A tyrosine on a strand of the target lies in the middle of this site, with aspartate-rich loops and two helices around it. The target is a TubC N-terminal docking domain-containing protein from an unclassified Autographiviridae phage (possibly just one domain of it), and the binder is a nanobody, numbered sequentially along its chain.

Target sequence: MITQKDLFARVQALGLTIRKTEGGDYRIAYPFPPGGPLPMRHALKIKERIEAMAAYTDDRDDAYGTAIHMSKPAAVAAAHKALLAAG

Starting nanobody: QVQLQESGGGLVQAGGSLRLSCAASGSISGITQYGWYRQAPGKEREFVAAISRRGSTSYADSVKGRFTISRDNAKNTVYLQMNSLKPEDTAVYYCAVRLRNLPFLSYWGQGTQVTVSS

In silico complex, binder last:
């Protein structure tokens, strides 16, 4: 059974963010795009699009399996397009 | 397979309230997350609110403090309580779910129209 420490390491190695919510879910999301400071309106739109693609689950195996799907090249390309369109 | 049925939309004056419902049926045991999204004419569909199986909630900044997402596990139904409605909340509201091991919301309802008059 995967530990929380191992889960976090594996998801982060896939290039995604992960955190545990106060309610006991794991939240897996695309990272904020790289770059310098942005105007607040741009940053808020990007944050909303990241949240629209975020996954929540209380099951560690689901969290890891979902992260694998989110890390596939086609999924990453679609996410980048969606995030850059916001900016 | 999951079926989603939205209800509760309509016409309301600014400052008013509406409660949307979304009933889920079919193969619902794999659902890990429920969400509400909206789309105004000529605009992209945007995130409104989401609730996980354990009750963790998230909201778009534009609706925080005014909208509340909740669910009734016994009825397999998710709700969106919309208070202090504004004309910019006018949109078709869609219920959607995420299934286990999928990166995006997998199933969507047909939508319900919310119109807020000034």

All structures here are predicted, and each outcome comes from a model's scoring of the interface, untested by experiment.

At the outset, the nanobody's Q33 rests on that tyrosine, target Y56. CDR2 faces target D25 and D58, CDR3 runs along the target helix bearing D62, T66 and H69, and the framework meets the helix bearing target R49 and A52. Each step changes the nanobody and is compared with the working design, the best so far.

The first step combines T32→R, L102→R and P103→A, and the result ranks far higher. In CDR1, T32 only grazes the target, whereas R32 forms a salt bridge with target D62. In CDR3, A103 keeps the proline's packing on target H69 and M70 and adds a backbone hydrogen bond to H69, plausibly because alanine has the amide hydrogen that proline lacks. R102, like the leucine, makes little contact. No change can be credited alone, and all three enter the working design.

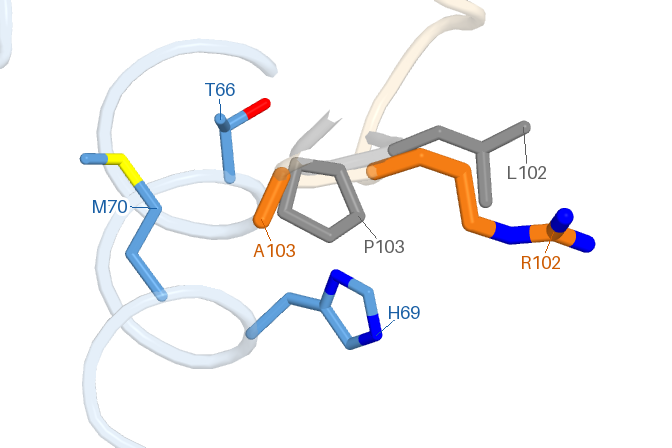
P103→A and L102→R beside target T66, H69 and M70, with old side chains gray, new ones orange and target residues blue. Here and below, any dashes link polar atoms that lie close in one sampled model; the discussion ignores those that don't recur across predictions.

With R98→E, the nanobody is far less likely to bind, by the model. R98 in CDR3 packs on target A55 and hydrogen-bonds to T66 and the backbone of Y56, while the glutamate merely brushes A54 and A55. It cannot donate those bonds and brings negative charge near target D62, which probably explains the loss. R98 stays.

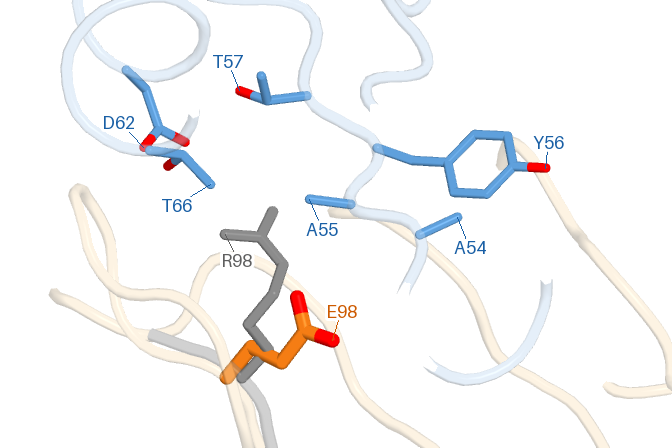
R98→E with target A55, Y56, D62 and T66.

Q33→P, N101→K and R102→H together are far inferior by the score. The model cannot place this variant with confidence, so its contacts are unknown. In the working design, Q33 hydrogen-bonds to the backbone of target A54 and Y56, and the backbone of N101 bonds to target D62 and T66. Proline could not reproduce the glutamine's bonds, but the blame cannot be divided, and the set is dropped.

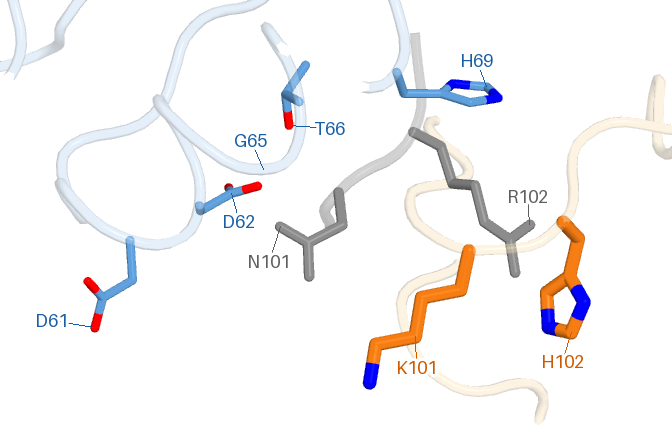
N101→K and R102→H laid onto the earlier design's pose, near target D62, G65, T66 and H69.

The CDR3 changes R102→H, A103→K and F104→Y rank far lower as a group. The pose shifts. K103 still touches target H69 but loses the alanine's backbone bond to it and the packing on M70. Where F104 lies against target Y30, M53 and A75, the tyrosine reaches only M53. Added bulk and polarity may suit this largely hydrophobic patch poorly, though no single change is isolated. None is kept.

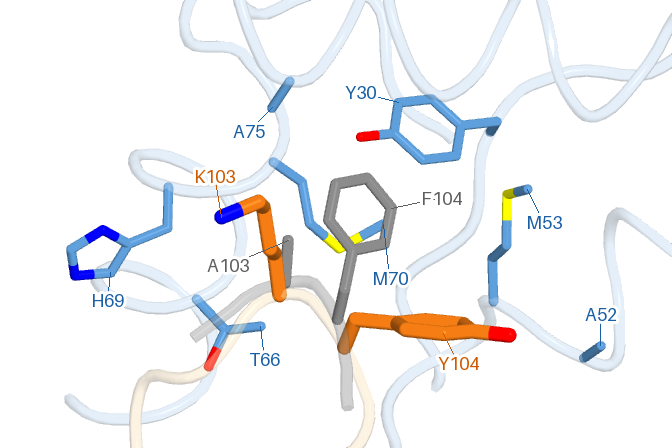
A103→K and F104→Y among target Y30, M53, H69, M70 and A75.

Next come R100→L, R102→H and F104→Y, which leave the design far less likely to bind, by the model. No reliable pose emerges. Leucine cannot make the salt bridge from R100 to target D59, and the other two changes also appear in the previous step, so several causes are possible. The working design stands.

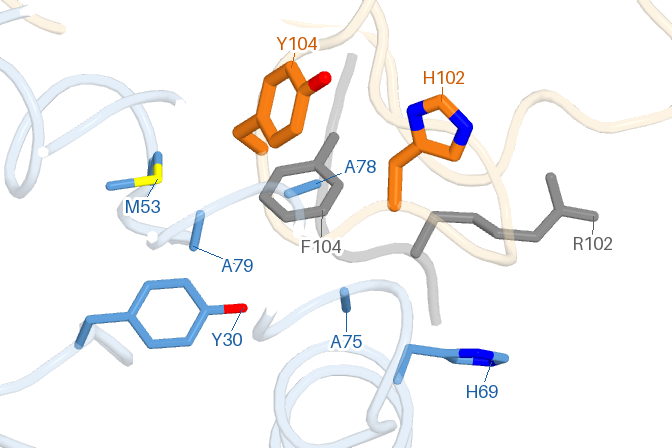
F104→Y and R102→H near target Y30, M53, H69 and A75.

S56→T in CDR2 is superior by the score. Threonine preserves the serine's hydrogen bond to target D25 and also packs on target Y56. Its extra methyl group probably supplies useful nonpolar contact, and the gain comes even though framework E44 loses its salt bridge to target R49. The threonine is carried forward.

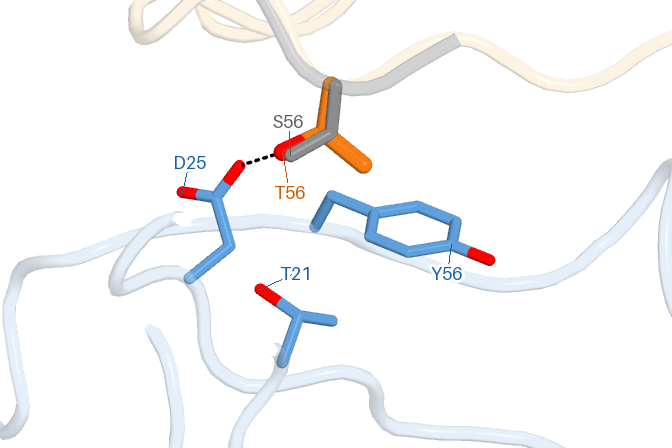
S56→T beside target T21, D25 and Y56.

Y34→T ranks about level with the working design. Neither side chain at this CDR1 position touches the target consistently, which may be why so large a difference in size matters little. The hydrogen bond from framework Y37 to the backbone of target A52 disappears without evident cost. Y34 is retained.

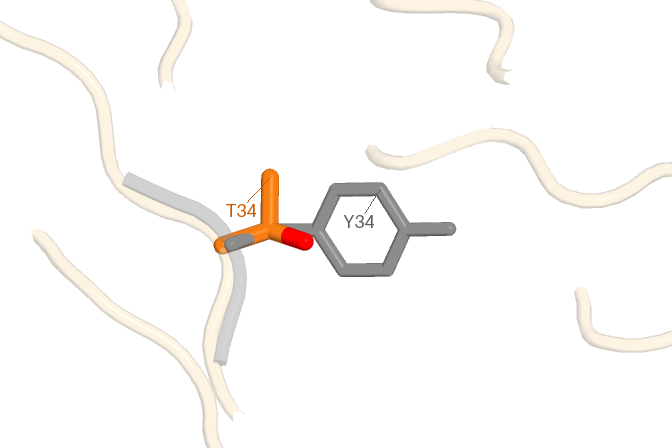
Y34→T, with no target residue close enough to draw.

Replacing the CDR3 arginine through R98→F gives a design that ranks lower. The ring finds no lasting contact, so the bonds to target Y56 and T66 go, as does the salt bridge from the nanobody's R32 to target D62. Since an uncharged replacement also loses ground, the arginine seems to matter for its reach and hydrogen-bond donors, beyond simply avoiding repulsion. It remains in place.

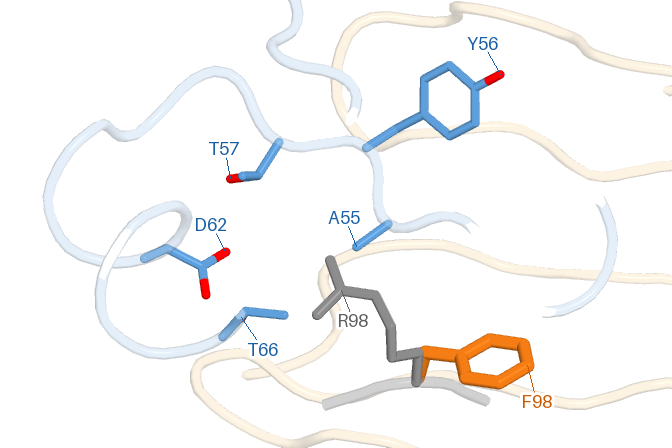
R98→F with target A55, Y56, D62 and T66.

After R54→K, the nanobody is about as likely to bind as before, by the model. Lysine at this CDR2 position keeps the salt bridge to target D58 and the packing on G24, while giving up the hydrogen bond to the backbone of G23. Either long, positive side chain appears to serve beside these acidic loops. The working design keeps R54.

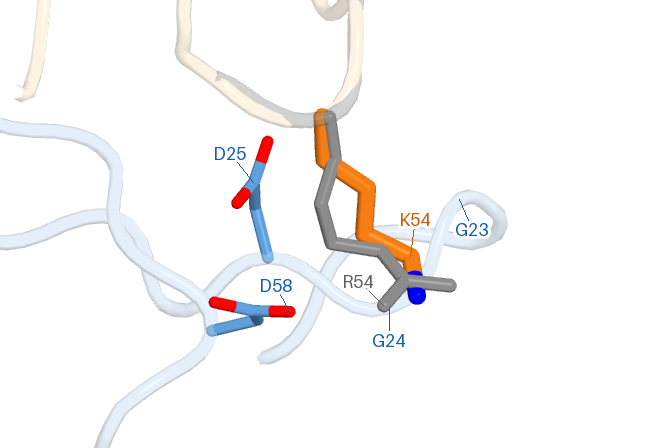
R54→K near target G23, G24, D25 and D58.

S52→I, also in CDR2, is far inferior by the score. The serine hydrogen-bonds to target D25, and isoleucine trades that bond for packing on target Y56, T57 and D58. The salt bridge between the nanobody's R32 and target D62 is lost as well. A bulky nonpolar group likely deprives D25 of a partner and crowds the strand, so the serine stays.

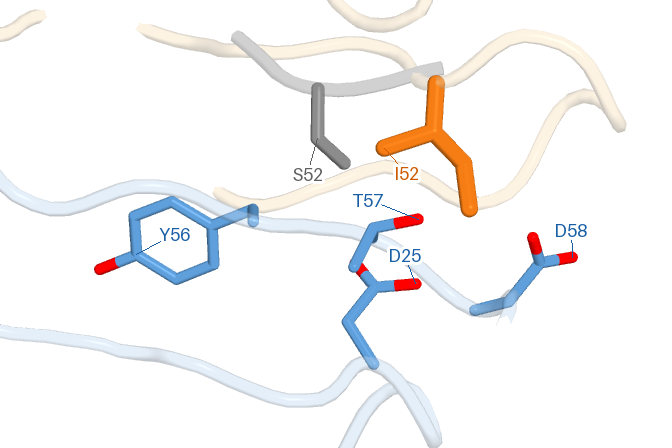
S52→I among target D25, Y56, T57 and D58.

The step R100→I ranks far lower. Isoleucine still packs on target D62 but cannot form the arginine's salt bridge with D59. Farther away, the nanobody's Q33 loses its packing on target A55, and F104 its packing on target M53. Positive charge over this acidic stretch may help seat the whole interface in this pose. The change is discarded.

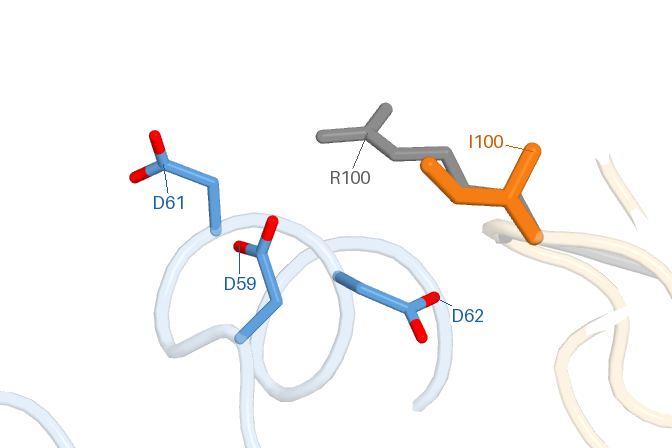
R100→I facing target D59, D61 and D62.

G30→L is neither superior nor inferior by the score. Glycine and leucine alike have no consistent target contact at this CDR1 position, so the added side chain apparently has nothing to engage. It is not adopted.

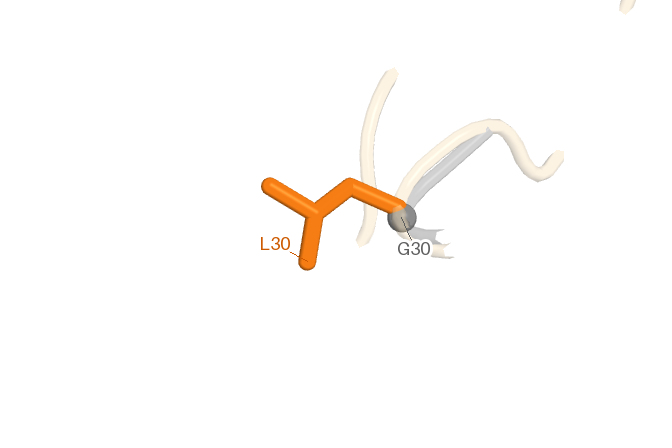
G30→L, which has no target residue near enough to be shown.

With T56→P, the design is more likely to bind, by the model. The pose shifts, and the proline packs on target D58 in place of the threonine's hydrogen bond to D25 and contact with target Y56. Elsewhere, the nanobody's R32 goes from a salt bridge to packing on target D62, and Y37 from a hydrogen bond to packing on target A52. Proline may stiffen CDR2 in a favorable shape, but the contacts alone do not explain the gain. It joins the working design.

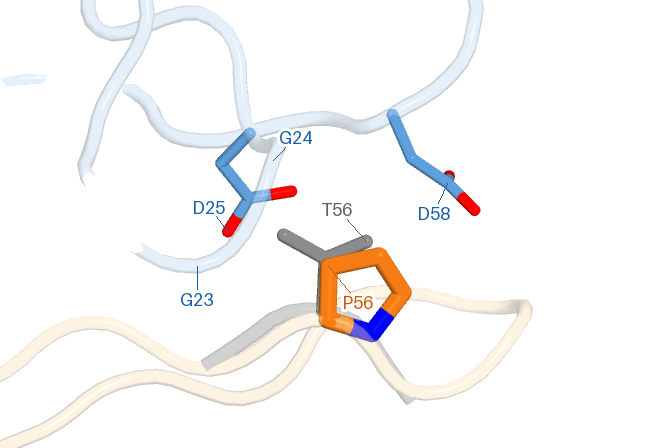
T56→P near target G24, D25 and D58, with the old binder laid onto the new pose.

N101→H leaves the ranking essentially unchanged. Histidine keeps the backbone bond to target D62 and the packing on G65, and adds hydrogen bonds to target D61, with which the nanobody's R100 now forms a salt bridge. These extra contacts bring no clear benefit, perhaps because polar groups at an exposed edge are already well served by water. N101 stays.

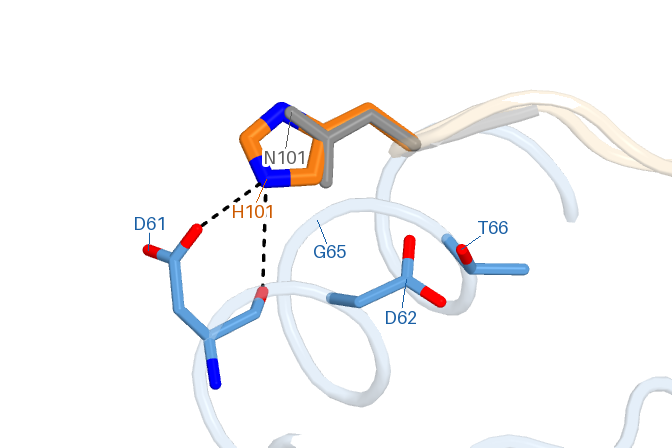
N101→H beside target D61, D62, G65 and T66.

Combining S52→V, N101→H and A103→S produces a design far inferior by the score. V52 packs on target Y56 but lacks the serine's bond to D25. S103 retains the alanine's contacts and adds a hydrogen bond to target H69. Because N101→H alone is neutral and isoleucine at 52 also fares badly, the valine is the likeliest cause, although this step does not isolate it. The set is left behind.

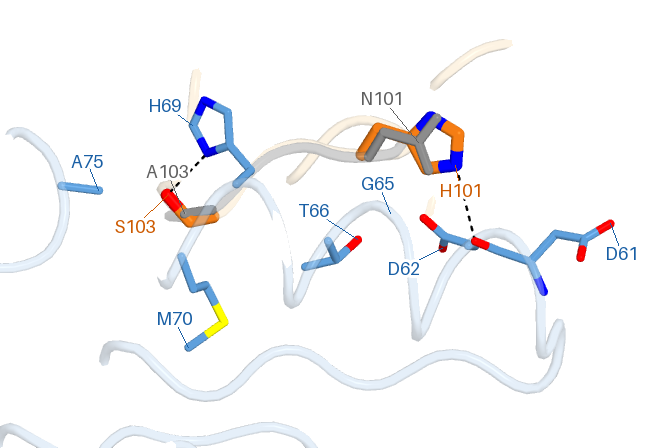
N101→H and A103→S along target D61, D62, G65, H69 and M70.

By the model, A50→I makes binding neither more nor less likely. The alanine in CDR2 packs on target Y56, whereas isoleucine packs on target E51. The nanobody's R32 regains its salt bridge to target D62, while Q33 loses its packing on target Y56. Gains and losses appear to cancel, and A50 is kept.

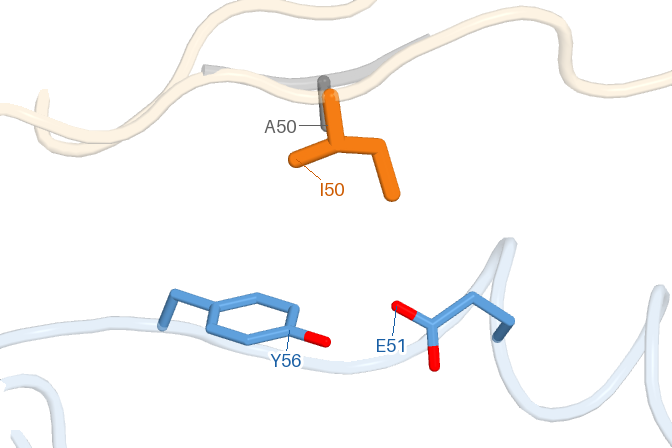
A50→I with target E51 and Y56, the old binder laid onto the new pose.

R98→S, R102→A and F104→S together rank far lower. The model offers no dependable placement for the variant. In the working design, R98 bonds to target Y56, D62 and T66, R102 lies against H69, and F104 packs on Y30, A75 and A79. Shortening all three probably removes much of CDR3's contact surface. The result agrees with the single changes at 98 but cannot establish what the other two contribute. All three are set aside.

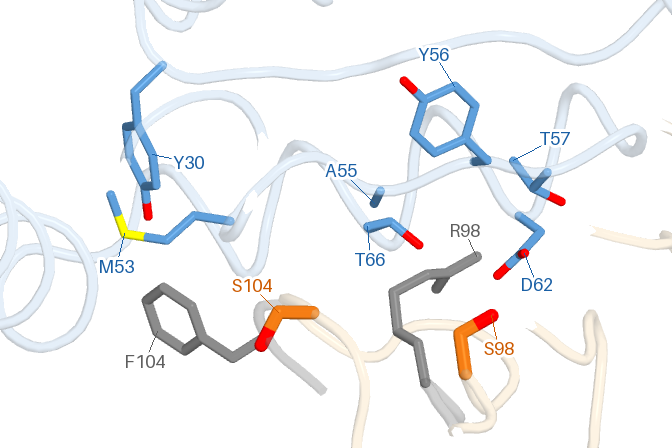
R98→S and F104→S near target Y30, M53, Y56, D62 and T66.

The best design overall is the one reached with T56→P. It differs from the start by T32→R, S56→P, L102→R and P103→A, ranks far higher, and has a confidently predicted interface.

Final nanobody: QVQLQESGGGLVQAGGSLRLSCAASGSISGIRQYGWYRQAPGKEREFVAAISRRGPTSYADSVKGRFTISRDNAKNTVYLQMNSLKPEDTAVYYCAVRLRNRAFLSYWGQGTQVTVSS

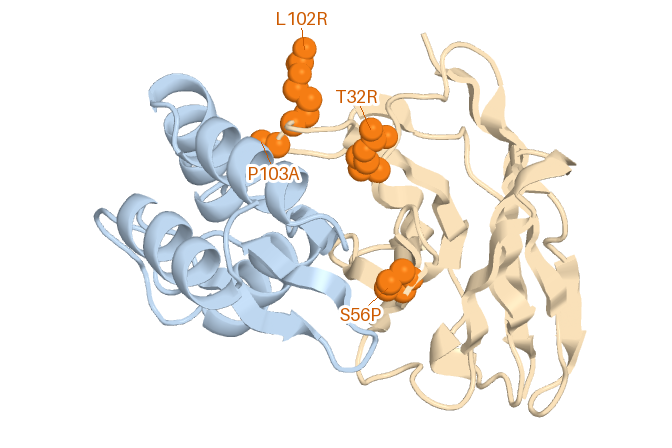
The whole final complex, with the target pale blue, the binder pale orange and side chains that differ from the start as orange spheres.

The predictions favor a binder that meets this target's acidic surface with positive charges and hydrogen-bond donors. The clearest preferences are arginine at nanobody position 98, reaching target D62, T66 and the Y56 backbone, and a small serine at 52, bonding to target D25. Arginine is also preferred to isoleucine at 100, though it has no steady contact in the final pose. At 54, arginine or lysine suits target D58, and at 56 proline does best, followed by threonine and then serine.

With support only from combined changes, the model also favors R32 by target D62, Q33 on target Y56, R102 and A103 against target H69, and F104 in the hydrophobic patch around target Y30 and A75. The replacements tried singly at nanobody positions 30, 34, 50 and 101 make little difference. The predictions argue against an acidic or aromatic residue at 98, branched hydrophobic side chains at 52 or 100, and assuming that more contacts make a better design.